Client: The site on this bacteriohemerythrin from Desulfovibrio mangrovi is helical, with greasy side chains lying among charged ones. How can a minibinder cover the former while satisfying the latter?

The target sequence: MPNIVWSDELSLGIEMIDSQHKMLIRLCNQLLIAIRHGKSHSELQKLFHELSEYTVVHFNDEEAFLHGMGYPRLKEHRVFHAKLKRDVREYQRRLFHHQEIEANEVLAFLKSWLIDHILAEDTRYARFHHREEHLAKQAADQNGNSDTSSPSA

The starting binder: RRRRRRLRQYAAFLGSIVRLLKEERSREMIREAKAAVRGLRLPGFSDDVRRLVDALDRAAKAKDKKSIERLLKEVRKAAEELMRKIRRELR

Here is the predicted structure of the unmutated complex.
């Protein structure tokens, strides 16, 4: 029944972020299930609003994480988040002003909106984060060692 | 202004987690909820967030179904207490 499936390719290796992405996927799938079960527009609007509010909290947390690690493309990432927030709000407005809500159209929107962002933009900061962790670990190991002839990364 | 909008969004976020936990009670779901809540940056409510994270941690480590059900009641109580405090500040 759910049509958005978590796969290991979506993992950024950052537990807090991965968990929030998994929860976003669960919210998306619950909306899709409700559409297929013919729930009222009022119930669907509540689920969509829930997804939208969760997304704002998630983006705030993610941006704070990126800020704390000194991610050099944070300004650009905020622009992508602003676009995603506008896109979901506009899609919701358009969707509920139409007479029919089609599960496959909503699925296509949600996959593009969430999954493509993770794969395209979130992986960039994940690579930066892991490189910085690796460098910090090397520096800590060298501080506990008197051998200064070791190659640096 | 921004704080009030942020507090409303956090209350909605917590409500979503409580609803999902009522529908899915697997250990995996509990661990995911714990990690999601631990990421929250909610100034002025750090103790309440910590209490909720601790309740989720205990539920995630529960060894049998009866313990999971009891500990999820504690999780719900901690989340509802936090949401109530947030709503009181919004008044």
């Amino acid at each position: 029944m759910p049509n958005i499936v978590w796969s290991d390719e979506l993992s950024l290796g950052i537990e807090m972020i991965d968990s929030q992405h998994k929860m976003l996927i669960r919210l998306c799938n619950q909306l899709l299930i409700a559409i297929r079960h013919g729930k009222s527009h009022s119930e669907l609007q509540k689920l969509f609003h829930e997804l939208s509010e969760y997304t704002v909290v998630h983006f705030n947390d993610e941006e704070a994480f990126l800020h704390g690690m000194g991610y050099p493309r944070l300004k650009e990432h905020r622009v992508f988040h602003a676009k995603l927030k506008r896109d979901v709000r506009e899609y919701q407005r358009r969707l509920f002003h139409h007479q029919e809500i089609e599960a496959n159209e909503v699925l296509a929107f949600l996959k593009s909106w969430l999954i493509d962002h993770i794969l395209a933009e979130d992986t960039r900061y994940a690579r930066f984060h892991h490189r910085e962790e690796h460098l910090a670990k090397q520096a800590a190991d060298q501080n506990g060692n008197s051998d200064t002839s070791s190659p640096s990364a | 202004r921004r704080r009030r909008r942020r507090l409303r969004q956090y209350a909605a976020f917590l409500g979503s987690i409580v609803r999902l936990l009522k529908e899915e009670r697997s250990r995996e779901m509990i661990r995911e909820a714990k990690a999601a809540v631990r990421g929250l940056r909610l100034p002025g409510f750090s103790d309440d967030v910590r209490r909720l994270v601790d309740a989720l941690d205990r539920a995630a480590k529960a060894k049998d179904k009866k313990s999971i059900e009891r500990l999820l009641k504690e999780v719900r109580k901690a989340a509802e207490e936090l949401m109530r405090k947030i709503r009181r500040e919004l008044r």

Consultant: The structures and outcomes here are computed by a model, so they are plausible but unmeasured. Each variant edits the reference, meaning the best binder so far.

Client: Binder Gln9 rests on target Val56, Met29 on target Met23 and Arg26, and Arg41 on target Ala64. Does Gln9→Arg with Met29→Ala and Arg41→Val gain or lose affinity?

Consultant: It loses a great deal, as predicted. No reliable complex emerges, and the blame cannot be divided.

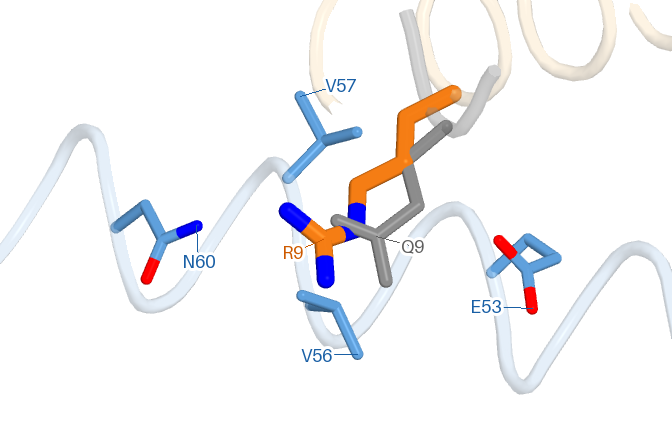
Gln9→Arg near target Glu53, Val56, Val57 and Asn60, with the old side chain gray, the new orange and the target blue. The close-ups each come from a single predicted structure, whose polar contacts are dashed; the text follows the consensus of the predictions, so the two can differ.

Client: Binder Glu23 hydrogen-bonds to target Gln30, Glu24 pairs with target Arg26, and Ala35 touches target Glu15. Is Glu23→Lys with Glu24→Asp and Ala35→Asp stronger or weaker?

Consultant: Much weaker in the model, with no dependable placement. An acid beside target Glu15 is one possible cause.

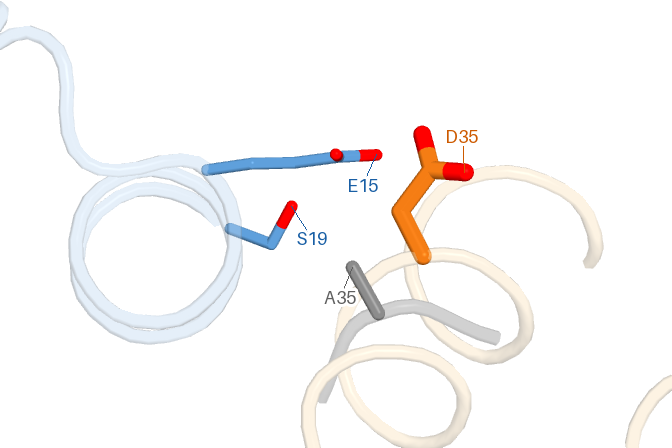
Ala35→Asp near target Glu15 and Ser19.

Client: Binder Tyr10 meets target Val57, Leu20 covers target Met23, Leu27 and Gln30, and Ala33 grazes target Met23. Do Tyr10→Phe, Leu20→Met and Ala33→Gln together strengthen binding?

Consultant: No, predicted binding falls sharply. The docking is too uncertain to explain why.

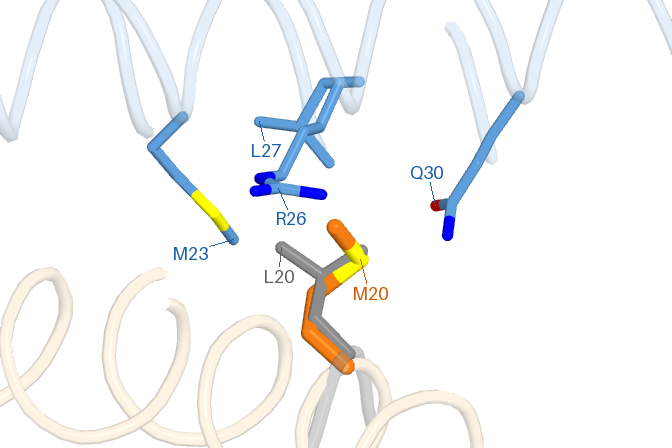
Leu20→Met near target Met23, Arg26, Leu27 and Gln30.

Client: Binder Ile17, like Leu20, contacts target Met23, while Glu32 pairs with target Lys22 and Arg26. Would skipping Ile17→Gln with Leu20→Asn and Glu32→Tyr mean missing a better binder?

Consultant: No, expected binding collapses, leaving no trustworthy pose. Giving up both greasy cover and an acid probably costs too much.

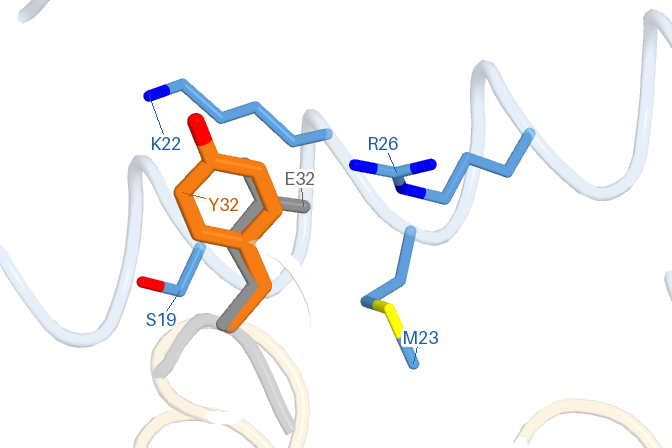
Glu32→Tyr, laid onto the reference pose, near target Lys22 and Arg26.

Client: Binder Gly39 skims target Met16, Gln20 and Asp61. Gly39→Val would impair recognition: true?

Consultant: True, by prediction. Valine reaches target Met16, but binder Phe13, Leu20 and Glu32 each lose a contact. Its branched side chain may nudge the binder out of position.

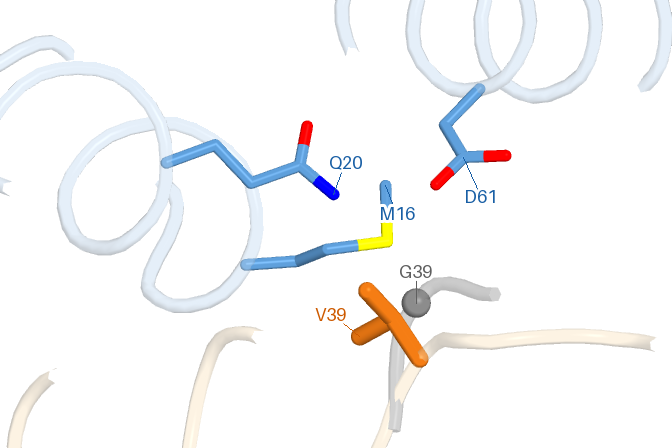
Gly39→Val near target Met16, Gln20 and Asp61.

Client: Binder Ile17 touches target Met23, Arg19 bonds to target Gln30 and Glu50, and Glu28 has no steady partner. How does Ile17→Lys with Arg19→Tyr and Glu28→Ile change affinity?

Consultant: It probably lowers it greatly, and no convincing complex forms. Placing a charge against methionine and removing a salt bridge are both suspect.

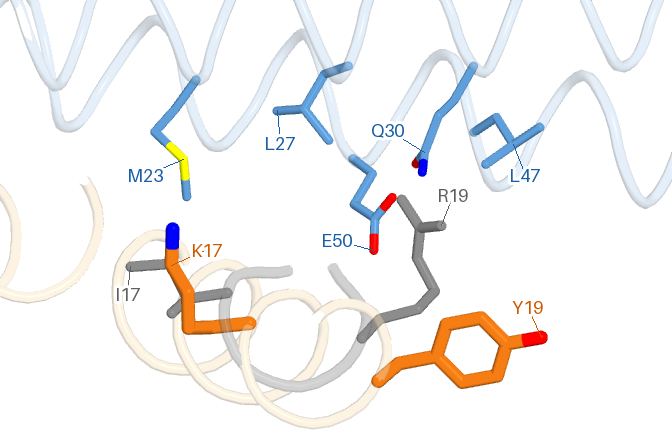
Arg19→Tyr and Ile17→Lys, laid onto the reference pose, near target Met23, Gln30 and Glu50.

Client: Binder Gln9, Glu23 and Arg41 contact target Val56, Gln30 and Ala64, respectively. Is Gln9→Glu with Glu23→Met and Arg41→Gly a gain or a loss?

Consultant: A predicted loss. Glu9 keeps its contact, but the methionine touches target Gln30 without hydrogen-bonding, Gly41 has no steady partner, and binder Leu20 leaves target Met23. Any of these could contribute.

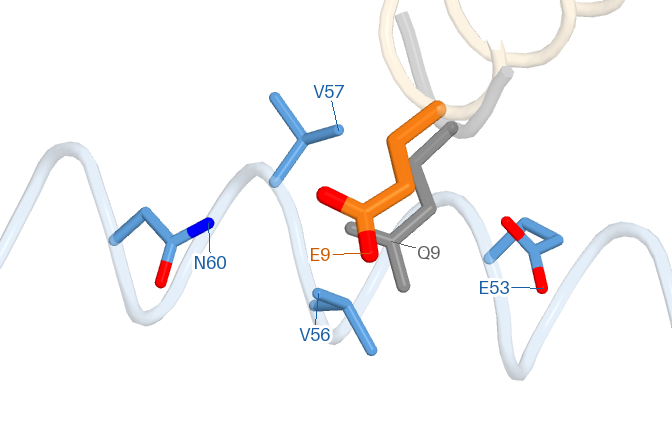
Gln9→Glu near target Glu53 and Val56.

Client: Binder Met29 lies against target Met23 and Arg26. Is Met29→Ala alone stronger or weaker?

Consultant: Weaker, as modelled. Alanine only brushes target Arg26, and binder Leu20, Glu32 and Ala36 lose contacts too. The long, nonpolar methionine likely helps seat the second helix.

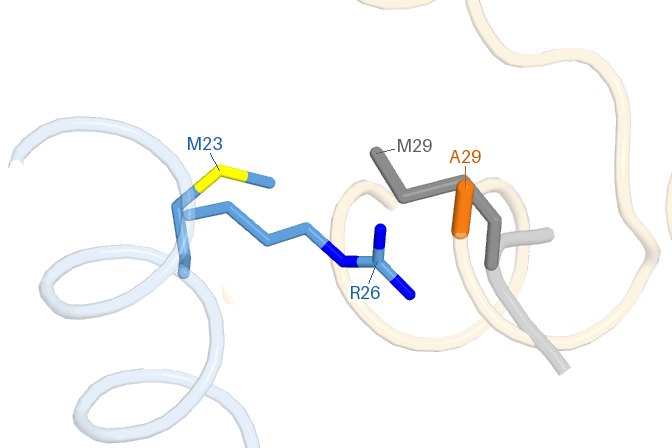
Met29→Ala near target Met23 and Arg26.

Client: Binder Ser26 has no steady partner, Glu32 pairs with target Lys22 and Arg26, and Ala35 touches target Glu15. Do Ser26→Thr, Glu32→Asp and Ala35→Gly together strengthen binding?

Consultant: Yes, predicted binding improves greatly, and this becomes the reference. Asp32 keeps both salt bridges and now also nestles against target Arg26. Gly35 skims target Met16 and Ser19, Thr26 stays free, and binder Ala36 settles onto target Gln20. Shorter side chains may let the second helix approach more closely, though no edit is isolated here.

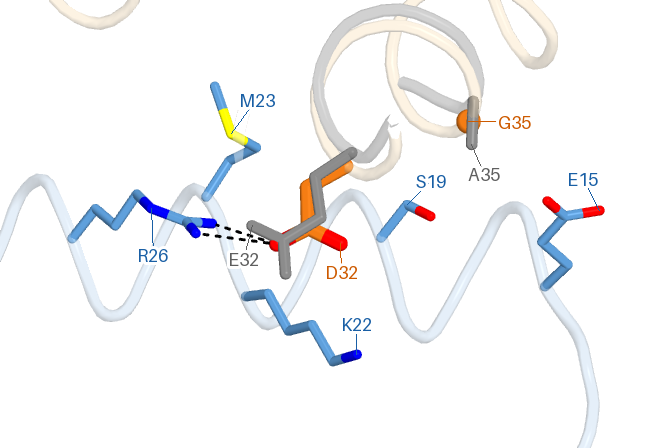
Glu32→Asp and Ala35→Gly near target Glu15, Ser19, Lys22 and Arg26.

Client: Binder Met29 covers target Met23 and Arg26, Gly35 skims target Met16 and Ser19, and Leu40 grazes target Val57 and Asp61. Would dropping Met29→Tyr with Gly35→His and Leu40→Pro forfeit a better binder?

Consultant: No, computed binding declines steeply. Tyr29 keeps its partners, His35 hydrogen-bonds to target Glu15, and Pro40 meets target Val57. But binder Tyr10 and Phe13 lose that valine, and Asp32 loses its bridge to target Lys22. The new contacts seem to displace more useful ones.

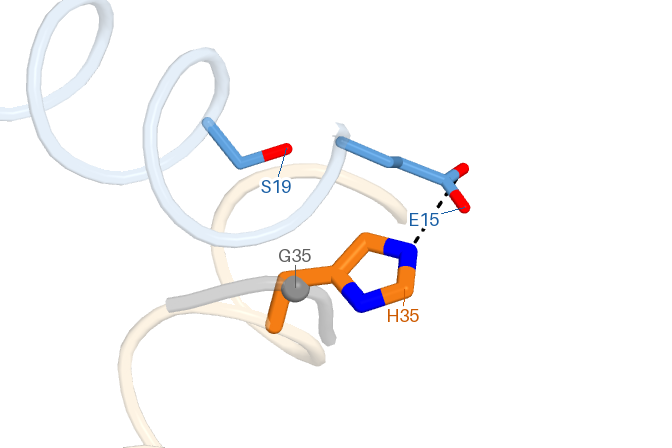
Gly35→His near target Glu15 and Ser19.

Client: Binder Gly39 still skims target Met16, Gln20 and Asp61. Gly39→Asn would impair recognition: true?

Consultant: Not true; predicted recognition holds steady, and the reference stays. Asparagine contacts target Met16, and binder Leu20 adds target Arg26. Valine's trouble was therefore probably shape or greasiness rather than size alone.

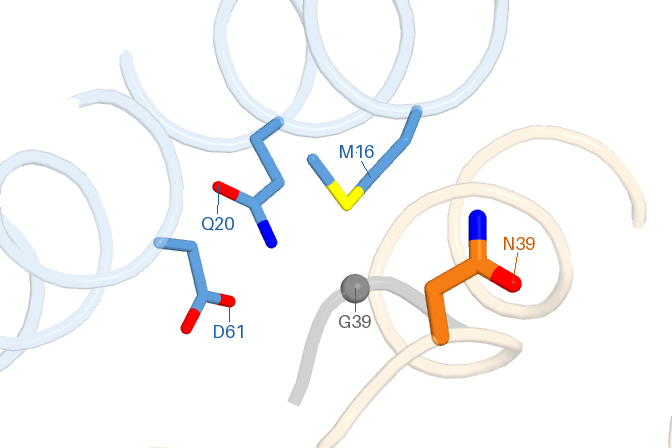
Gly39→Asn near target Met16, Gln20 and Asp61.

Client: Binder Gly15 and Asp54 have no steady target contacts. How does combining Gly15→Ala and Asp54→Ala with Gly39→Val, at that lightly touching glycine, change affinity?

Consultant: It probably lowers it. Val39 presses on target Met16 and Asp61, while neither alanine finds a partner. That fits valine's earlier result, though the alanines could matter too.

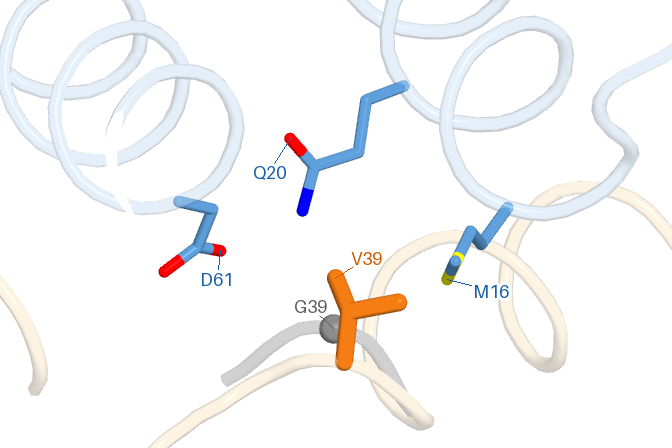
Gly39→Val beside target Met16, Gln20 and Asp61.

Client: Binder Asp32 touches and pairs with target Lys22 and Arg26. Does reverting it, Asp32→Glu, gain or lose affinity?

Consultant: It loses predicted affinity. Glutamate bridges only to target Arg26, and binder Leu20 slips off target Gln30. The charge is identical, so aspartate's shorter reach likely fits better, explaining some of the earlier gain.

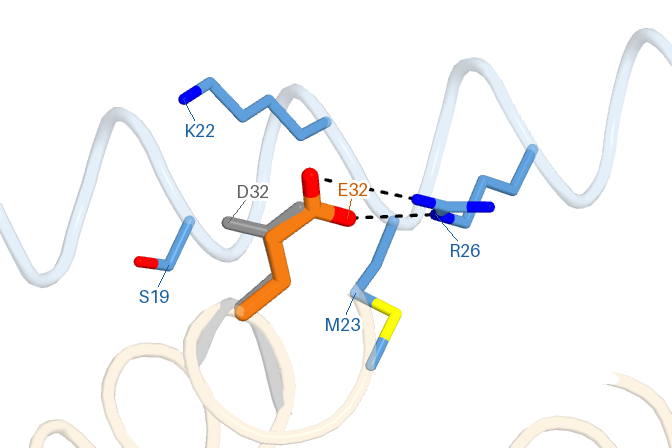
Asp32→Glu near target Lys22 and Arg26.

Client: Binder Phe13 lies on target Tyr54 and Val57, Glu24 pairs with target Arg26, and Asp32 with target Lys22 and Arg26. Is Phe13→Gly with Glu24→Trp and Asp32→Gln stronger or weaker?

Consultant: Far weaker by prediction, without a credible pose. Removing the aromatic ring and both acids probably strips away too much support.

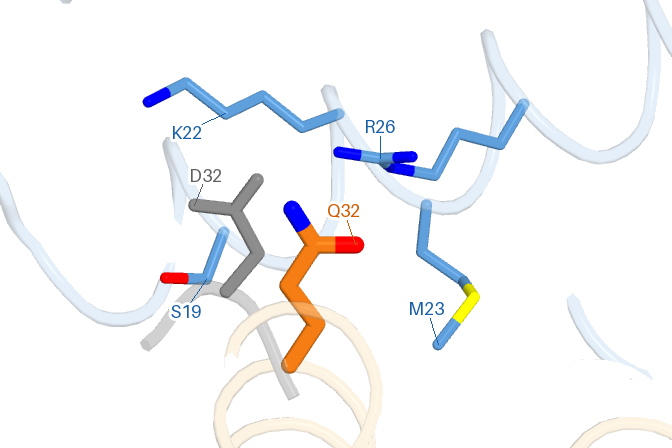
Asp32→Gln near target Lys22 and Arg26.

Client: Binder Leu40, in a loop, grazes target Val57 and Asp61. Does Leu40→Met strengthen binding?

Consultant: Yes, in the model, making this the reference. Methionine itself only brushes target Gln20 and Asp61, but binder Arg6, Tyr10 and Phe13 gain contacts with target Asn60, Asp61 and Gln20, respectively. Its flexible, unbranched chain may let the first helix settle better.

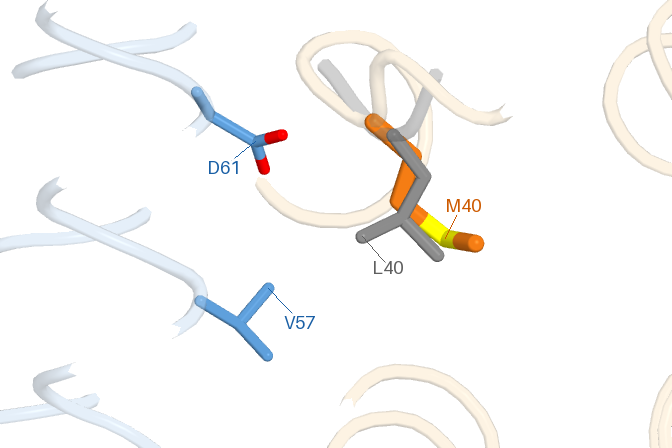
Leu40→Met near target Val57 and Asp61.

Client: Binder Arg19 hydrogen-bonds to target Gln30 and pairs with target Glu50. Would omitting Arg19→Ile mean missing a better binder?

Consultant: No, expected binding drops sharply. Isoleucine hardly reaches either partner, and although binder Leu20 gains target Arg26, binder Arg6 and Tyr10 lose their hydrogen bonds to target Asn60. Arginine's reach and charge apparently anchor the whole helix.

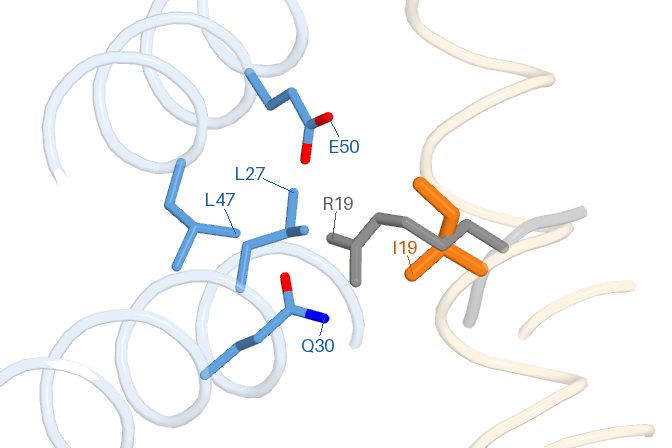
Arg19→Ile near target Gln30 and Glu50.

Client: Binder Gln9 now only grazes target Glu53, Val56 and Val57. Gln9→Arg alone would impair recognition: true?

Consultant: Not true; modelled recognition is about the same, so the reference stays. Arginine contacts target Val56 and bridges to target Glu53, but binder Arg6 and Phe13 each lose a contact, perhaps cancelling the benefit.

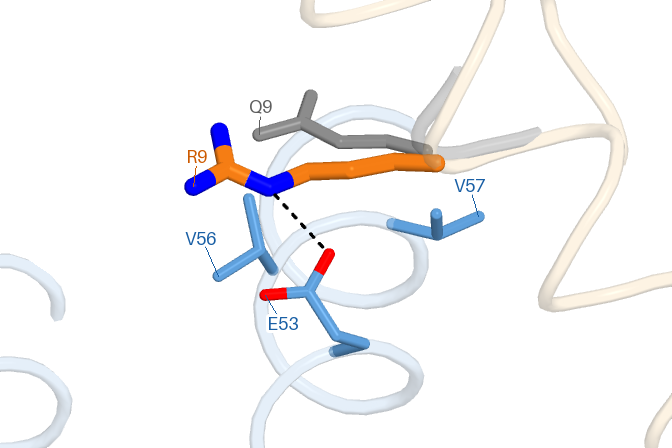
Gln9→Arg beside target Glu53, Val56 and Val57.

Client: Which design comes out best?

Consultant: The one carrying Ser26→Thr, Glu32→Asp, Ala35→Gly and Leu40→Met, predicted to bind far better than the start, with a confidently modelled interface.

Its sequence: RRRRRRLRQYAAFLGSIVRLLKEERTREMIRDAKGAVRGMRLPGFSDDVRRLVDALDRAAKAKDKKSIERLLKEVRKAAEELMRKIRRELR

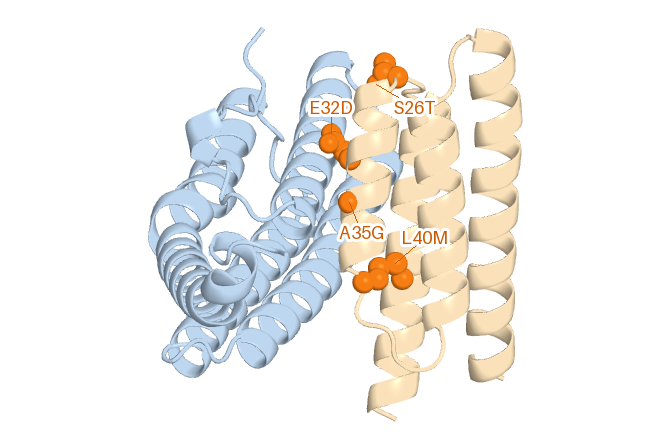
The final complex, with the target pale blue, the binder pale orange and the changed side chains as orange spheres.

Client: So what does this target want?

Consultant: The predictions favor nonpolar cover flanked by well-fitted charges. Binder Ile17, Leu20 and Met29 cover target Met23, Phe13 lies on target Tyr54 and Val57, and Tyr10 touches that valine while hydrogen-bonding to target Asn60 and Asp61. Of these, only Met29 is tested alone.

Around them, the model prefers a long, positive side chain at binder position 19 for target Glu50, a short acid at 32 for target Lys22 and Arg26, and flexible methionine at 40. Binder Glu24 also pairs with target Arg26. Glycine at 35 accompanies the large gain, without separate evidence.

The predictions discourage valine at binder position 39, alanine at 29, isoleucine at 19 and lengthening the acid at 32. An added salt bridge or hydrogen bond appears to offer little if it unseats contacts elsewhere.